Interviewer: What surface of the target does this binder cover?

Designer: A helical stretch and the neighbouring strands and loops of a lipocalin-like domain-containing protein from Paraburkholderia. The structures and binding effects here are a computational model's plausible guesses, not measurements.

Interviewer: The target sequence is: MTGHKFFAYVALTLTASASVCAAQTPHATINDFVGNWVVTDVIDYADISGGIPEAKRLLGMTMTITPQSMSFDSETCKPNTGFTVKRIDTLSALKYQFGLRMNETGLPATTVVVDSDNCFAVFRMDANRIVFGWDGIIVRALRDQ

The starting antibody Fv is: VH: QVQLQESGPGLVKPSETLSLTCTVSGFSISDYPWHWVRQAPGKGLEWLGVILDTGDTNYNTPFTSRLTISVDTSKNQFSLKLSSVTAADTAVYYCARLDRKTLDHWGQGTLVTVSS VL: EIVLTQSPDFQSVTPKEKVTITCRASQSIITYLHWYQQKPDQSPKLLIKHRKKLQSGIPSRFSGSGSGTDFTLTINSLEAEDAATYYCQQSSLYSTTFGQGTKLEIK

Backbone model:
């Protein structure tokens, strides 16, 4: 009885363990986004943009995020009711924000966004990169340490 | 080309539920966010809520307890239900498509009167 | 929430004149303000997107400008068909806000 059951018990144990071991994810906060972010790439530009000349102008520019504000291209906004940080479905948000039909940004399928009533929506790509839109242009920016 | 058409009863009794349907043609309803906006006679535009392509909804704060927006993908339609209506809910109701943060296509609007 | 306040609420205007309508946001909305035209008994029509870009088919006498909190819609040589109510609009990620409207009538 016991020798014939070792393989069965091991298989059942492995499947049960895999289904239960998900770690609890820490809540993301605005502090994960605080800092300076230098635009490194233009991902896309919509029909409302200034086209290639405006897209090139954004390369090397800095987005500055503080707990109380966002600043880019000489514009500063302060959130009316504070920043909200949420996990979202990426493709849905890209359709809403940019009219993209596909995820061309390199963002994960579920991503974290900083949102507010009035400021930029800023999407987290990974520890060192964000994606945001400016005047119909979609950019990727690298953390400037 | 996108076309939106509101339909539903034009008269609703107080305390009952207002129910409207927007029929979409030209695009799949799953490809865009969809909004309801209303306009009381002689007044401005009032946003009611949105349904996203994920099925998630968001409602304007005064309506969170009374408003339900839903989608029927097999009919390419989305719907509004507003419970416990009063005369203050008398308005023209519009459905609209959101594209790149603008409401670029609107239905013709349907007047709903709340009256005894 | 963001409040959009338009000025004036109502204006009686003469054809051929320049007309200016303003929209002030309670907090900076950067560049993402849109304008709609609504003629009597009609649905709203998108007029200007992203503060300054005319929607296809809109006459060049319409223009928009501004950023941050202060935005302007200008009609450079008013025509009789421009009698309508004008609304400014802004959207966050999941919501939409309209100004209260500005009604233009021809003298």
């Amino acid at each position: 009885m016991t020798g014939h059951k070792f393989f069965a018990y091991v298989a059942l144990t492995l499947t049960a363990s895999a289904s239960v071991c998900a770690a609890q994810t820490p809540h993301a906060t605005i502090n994960d986004f605080v800092g300076n972010w230098v635009v490194t790439d233009v991902i896309d530009y919509a029909d409302i943009s200034g086209g290639i000349p405006e897209a090139k102008r954004l390369l090397g520019m800095t987005m500055t995020i503080t707990p109380q504000s966002m600043s880019f291209d000489s514009e500063t906004c302060k959130p009316n009711t504070g920043f909200t940080v949420k996990r979202i479905d990426t493709l849905s948000a890209l359709k809403y924000q940019f009219g993209l039909r596909m995820n061309e940004t390199g963002l994960p399928a579920t991503t974290v966004v900083v949102d507010s009533d009035n400021c930029f929506a800023v999407f987290r790509m990974d520890a060192n990169r964000i994606v945001f839109g400016w005047d119909g242009i979609i950019v990727r920016a690298l953390r400037d340490q | 080309q996108v076309q939106l058409q509101e339909s539903g009863p034009g008269l609703v009794k107080p305390s009952e539920t207002l129910s409207l349907t927007c029929t979409v043609s030209g695009f799949s309803i799953s490809d865009y966010p969809w909004h309801w906006v209303r306009q009381a006679p002689g007044k401005g535009l009032e946003w009611l809520g949105v349904i996203l392509d994920t099925g998630d909804t968001n409602y304007n704060t005064p309506f969170t307890s009374r408003l339900t927006i839903s989608v029927d993908t097999s009919k390419n339609q989305f719907s509004l239900k507003l419970s416990s209506v009063t005369a203050a809910d008398t308005a023209v109701y519009y459905c609209a498509r959101l594209d790149r943060k603008t409401l670029d296509h609107w239905g013709q609007g349907t007047l709903v009167t709340v009256s005894s | 929430e963001i409040v959009l306040t338009q000025s004036p609420d109502f204006q009686s205007v003469t054809p051929k004149e320049k007309v200016t309508i303003t929209c002030r946001a309670s907090q900076s909305i950067i560049t993402y303000l849109h304008w709609y035209q609504q003629k009597p008994d009609q649905s709203p029509k998108l007029l200007i997107k992203h503060r300054k870009k005319l929607q296809s088919g809109i006459p060049s006498r319409f223009s928009g400008s501004g950023s941050g909190t202060d935005f302007t819609l200008t009609i450079n040589s008013l025509e009789a068909e421009d009698a309508a109510t004008y609304y400014c609009q802004q959207s966050s990620l999941y919501s939409t806000t309209f100004g209260q409207g500005t009604k233009l009538e021809i003298k």

How do we tell the residues apart?

Designer: Binder residues carry HC or LC for heavy or light chain, and unprefixed ones are the target's. Numbering is sequential along each chain. Each trial is compared with the parent, the best design so far.

Interviewer: LC Q27 rests on N80, and LC I30 nestles among E75, C77, C119, F120 and W134. Does LC Q27W with LC I30K disrupt association?

Designer: Yes, predicted association is severely disrupted, and no reliable pose emerges. Burying lysine's charge in a largely nonpolar patch is probably costly, though the bulky tryptophan may contribute.

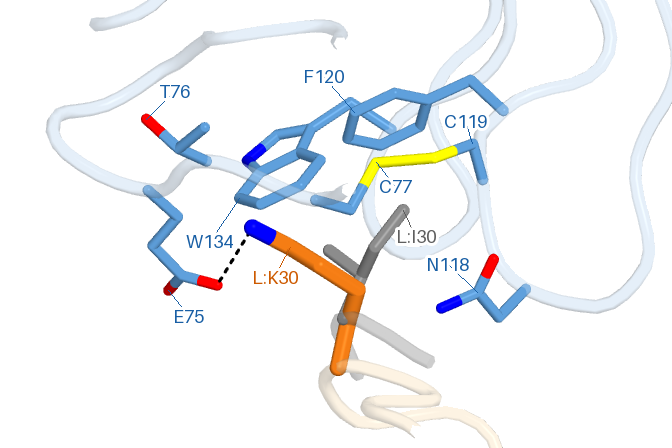
LC I30K beside C77, C119, F120 and W134, with the old side chain gray, the new one orange and target residues blue. In every panel, a dashed line is a polar contact in that particular model; some don't hold up in repeat predictions, and the text doesn't count them.

Interviewer: HC D53 hydrogen-bonds to S92 and forms a salt bridge with K95. Which way does binding move with HC D53R?

Designer: Sharply downward in the prediction, with no dependable placement of the binder. Arginine presumably replaces attraction to K95 with repulsion, and may be too long to preserve the S92 bond.

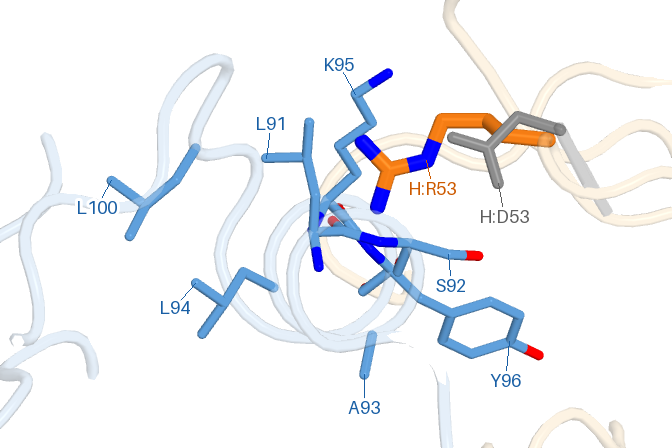
HC D53R laid onto the parent's pose, near S92, K95 and Y96.

Interviewer: LC I29 lies against N118, while LC T31 grazes W134 and D135. Would LC I29T with LC T31M mature affinity?

Designer: No, the pair erodes predicted affinity. Methionine reaches F120, W134 and D135, but threonine hardly meets N118, and LC I30 loses C119. The isoleucine may help shape this loop, although neither edit is isolated.

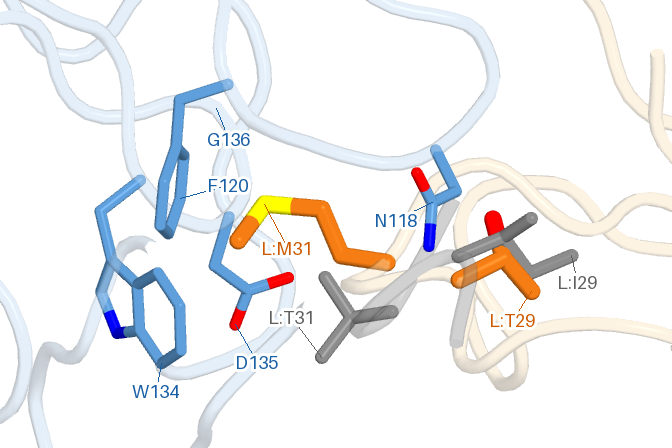
LC I29T and LC T31M near N118, F120, W134 and D135.

Interviewer: HC P33 contacts Y96, and LC Y94 contacts K86. Does binding rise after HC P33E with LC Y94F?

Designer: No, computed binding stays about flat. Both new residues only brush Y96. HC K101 gains contact there while LC K49 and LC H50 leave I48, so gains and losses may cancel.

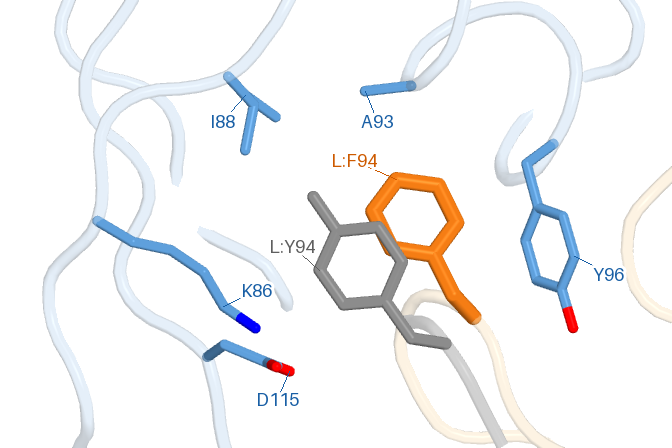
LC Y94F near K86, A93 and Y96.

Interviewer: LC H50 leans on I48, and LC S92 on D117. Would LC H50L with LC S92Y hurt the binder's grip?

Designer: Yes, binding is expected to weaken. Tyrosine hydrogen-bonds to the backbone of S116 and C119, but leucine finds no stable partner and the pose shifts. Accommodating the ring may pull the binder off other contacts, or losing the histidine may be the cost.

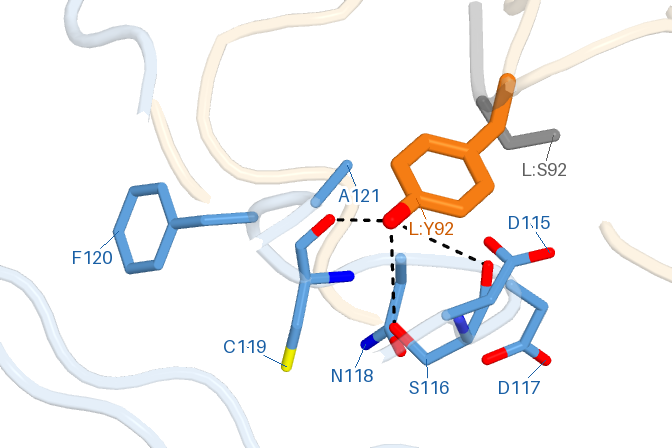
LC S92Y beside S116, D117, N118 and C119.

Interviewer: Back to LC I30, in its patch around C77, C119 and F120. Tell me what LC I30M alone does to affinity.

Designer: It lowers predicted affinity. Methionine keeps most of the patch but misses C119. A flexible, unbranched chain probably fills this spot less snugly, so being hydrophobic seems insufficient.

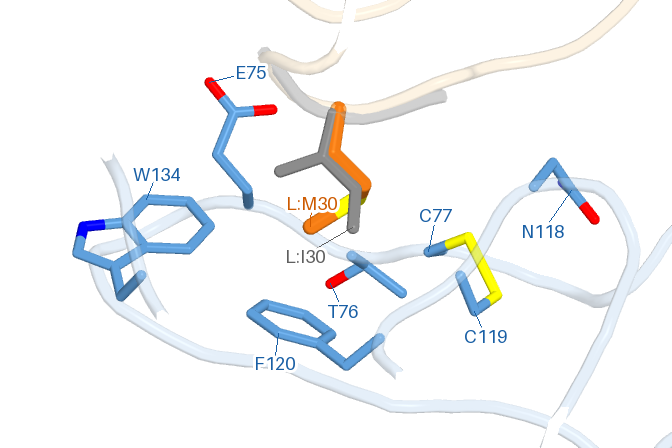
LC I30M among E75, C77, C119, F120 and W134.

Interviewer: LC T31 only skims W134 and D135. Does LC T31Y disrupt association?

Designer: No, modelled association is essentially unaffected. Tyrosine lies against both and hydrogen-bonds to the backbone from G133 to D135. However, LC S28 loses C77 and LC I30 loses E75, which may offset the new bonds.

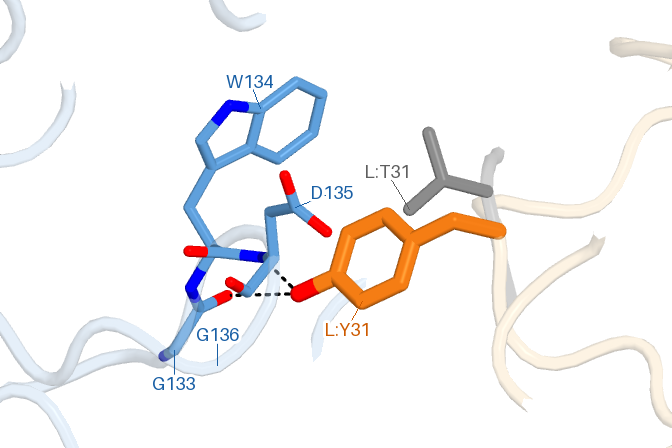
LC T31Y beside G133, W134 and D135.

Interviewer: HC T54 touches D89. LC L93 sits against Q97, V113 and D115, its backbone bonded to Y96. Which way does binding go with HC T54N and LC L93H?

Designer: There is no clear predicted change. Asparagine just reaches S92, and histidine only brushes Y96 and S116. LC Y94 takes up a backbone hydrogen bond to Y96, possibly compensating.

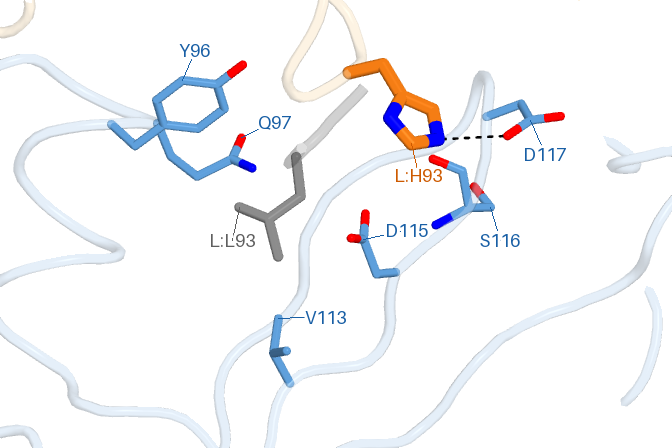
LC L93H near Y96, Q97, V113 and D115.

Interviewer: The parent still has LC L93 against Q97, V113 and D115, and LC Y94 against K86. Would LC L93I with LC Y94D count as affinity-maturing?

Designer: No, computed affinity erodes badly, leaving no trustworthy pose. Aspartate removes an aromatic ring and may bring negative charge near D115, while isoleucine branches closer to the backbone. Either could unsettle the loop.

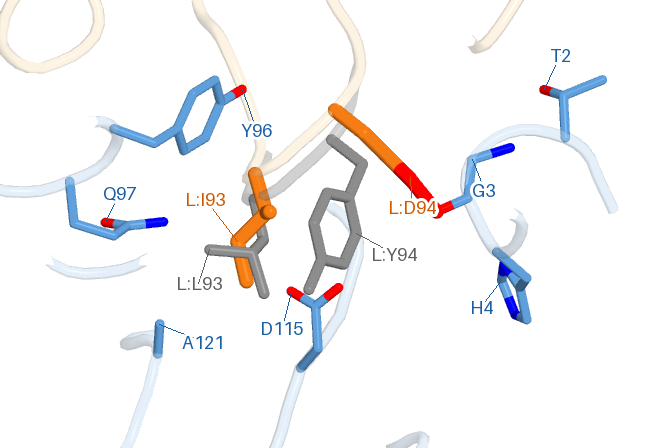
LC L93I and LC Y94D with Y96, Q97, D115 and A121.

Interviewer: HC L98 rests on Y96, and LC K53 on I48. Does binding rise after HC L98N with LC K53H?

Designer: Yes, predicted binding rises greatly, and this variant replaces the starting design as parent. Asparagine keeps the Y96 contact and hydrogen-bonds to its backbone, while histidine bonds to S49. HC R100 and HC K101 also gain bonds to the backbone of F98 and Y96, respectively. Polar partners probably suit the exposed backbone at this helix end, but the credit belongs to the pair.

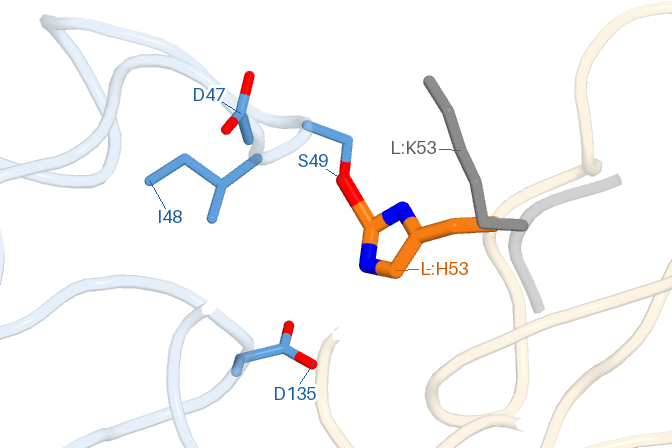
LC K53H near D47, I48, S49 and D135.

Interviewer: HC K101 now lies along Y96 and Q97, bonded backbone to backbone with Y96. Would HC K101M hurt the grip?

Designer: No, it is expected to improve it, so the edit joins the parent. Methionine keeps those contacts, and LC S92 and LC L93 gain contact with Y96, although HC L52 loses it. Methionine likely offers similar reach without the cost of partly burying a charge.

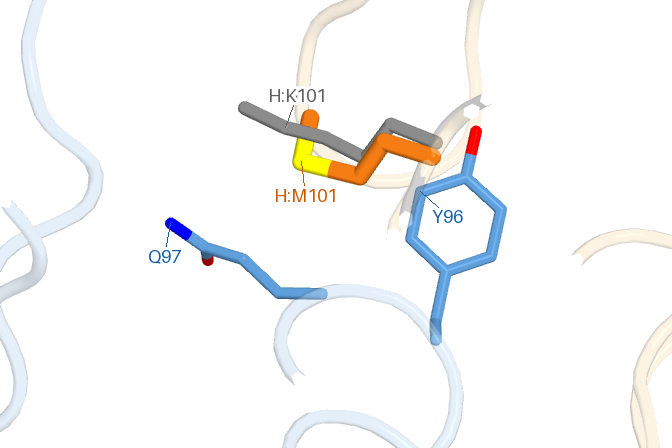
HC K101M beside Y96 and Q97.

Interviewer: HC S30 grazes K95, and LC L93 now fits among Y96, V113, D115 and A121. What does HC S30A with LC L93R do to affinity?

Designer: It lowers modelled affinity. The alanine's backbone bonds to K95, and arginine forms a salt bridge with D115 but approaches the positive K86. LC Y94 also loses its hydrogen bonds to A93 and Y96. Repulsion and a disturbed neighbour may outweigh the bridge, though the edits are not separated.

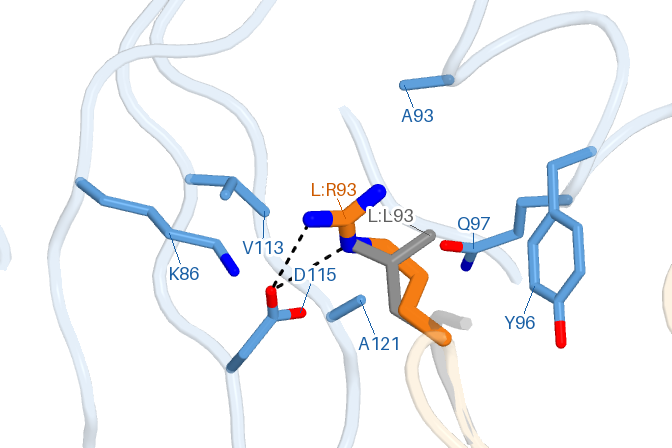
LC L93R near K86, Y96, V113, D115 and A121.

Interviewer: HC N58 has no consistent contact with the target. Does HC N58L disrupt association?

Designer: Yes, predicted association weakens. Leucine reaches Y96, as do HC V50 and HC L52, but LC S92 loses its bond to Y96 and LC Y94 leaves A93. Extra heavy-chain packing apparently comes at the light chain's expense.

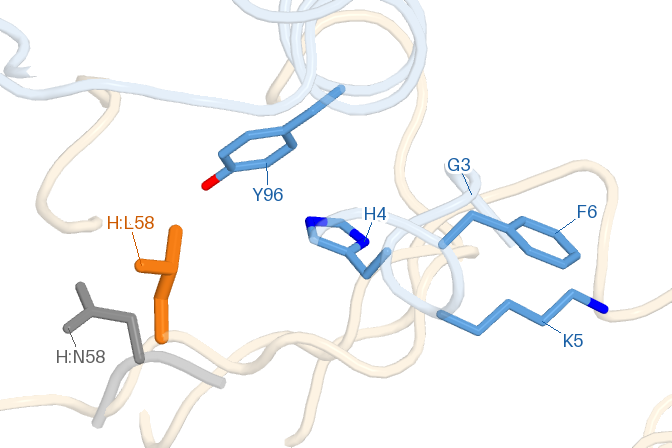
HC N58L with H4, K5, F6 and Y96.

Interviewer: HC D31 forms a salt bridge with R101, and LC I30 still touches E75, C77, C119, F120 and W134. In which direction do HC D31E and LC I30L move binding?

Designer: Neither way appreciably in the prediction, so the parent stays. Glutamate touches R101 without the bridge, and leucine keeps the patch apart from E75. A branched hydrophobic residue that still reaches C119 seems acceptable.

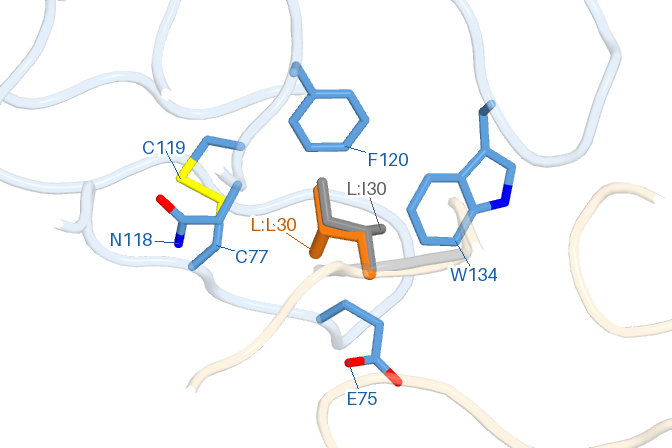
LC I30L among E75, C77, C119, F120 and W134.

Interviewer: Which design ranks best overall?

Designer: The one carrying HC L98N, HC K101M and LC K53H, predicted to bind far better than the start. Its sequence is: VH: QVQLQESGPGLVKPSETLSLTCTVSGFSISDYPWHWVRQAPGKGLEWLGVILDTGDTNYNTPFTSRLTISVDTSKNQFSLKLSSVTAADTAVYYCARNDRMTLDHWGQGTLVTVSS VL: EIVLTQSPDFQSVTPKEKVTITCRASQSIITYLHWYQQKPDQSPKLLIKHRKHLQSGIPSRFSGSGSGTDFTLTINSLEAEDAATYYCQQSSLYSTTFGQGTKLEIK

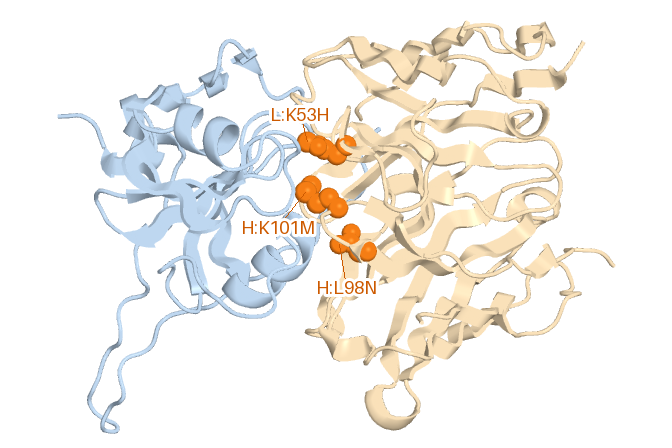
The whole final complex, with the target pale blue, the binder pale orange and side chains that differ from the start as orange spheres.

Interviewer: So what does this target want from a binder?

Designer: The predictions favor surrounding Y96 from both chains, with a small polar side chain at HC N98, a long uncharged one at HC M101, and packing from LC L93 and an aromatic LC Y94. The patch around C119, F120 and W134 suits a branched hydrophobic residue at LC I30. Around these, the favored design pairs HC D53 with K95, HC R100 with D47, LC R51 with D135, and LC H53 with S49.

The predictions argue against reversing the charge at HC D53, or placing methionine at LC I30 or leucine at HC N58. Less certainly, because those edits come in pairs, they disfavor positive charge at LC I30 or LC L93, aspartate at LC Y94 and bulk at LC S92. Added contacts seem to offer little when they displace the ones already holding the interface together.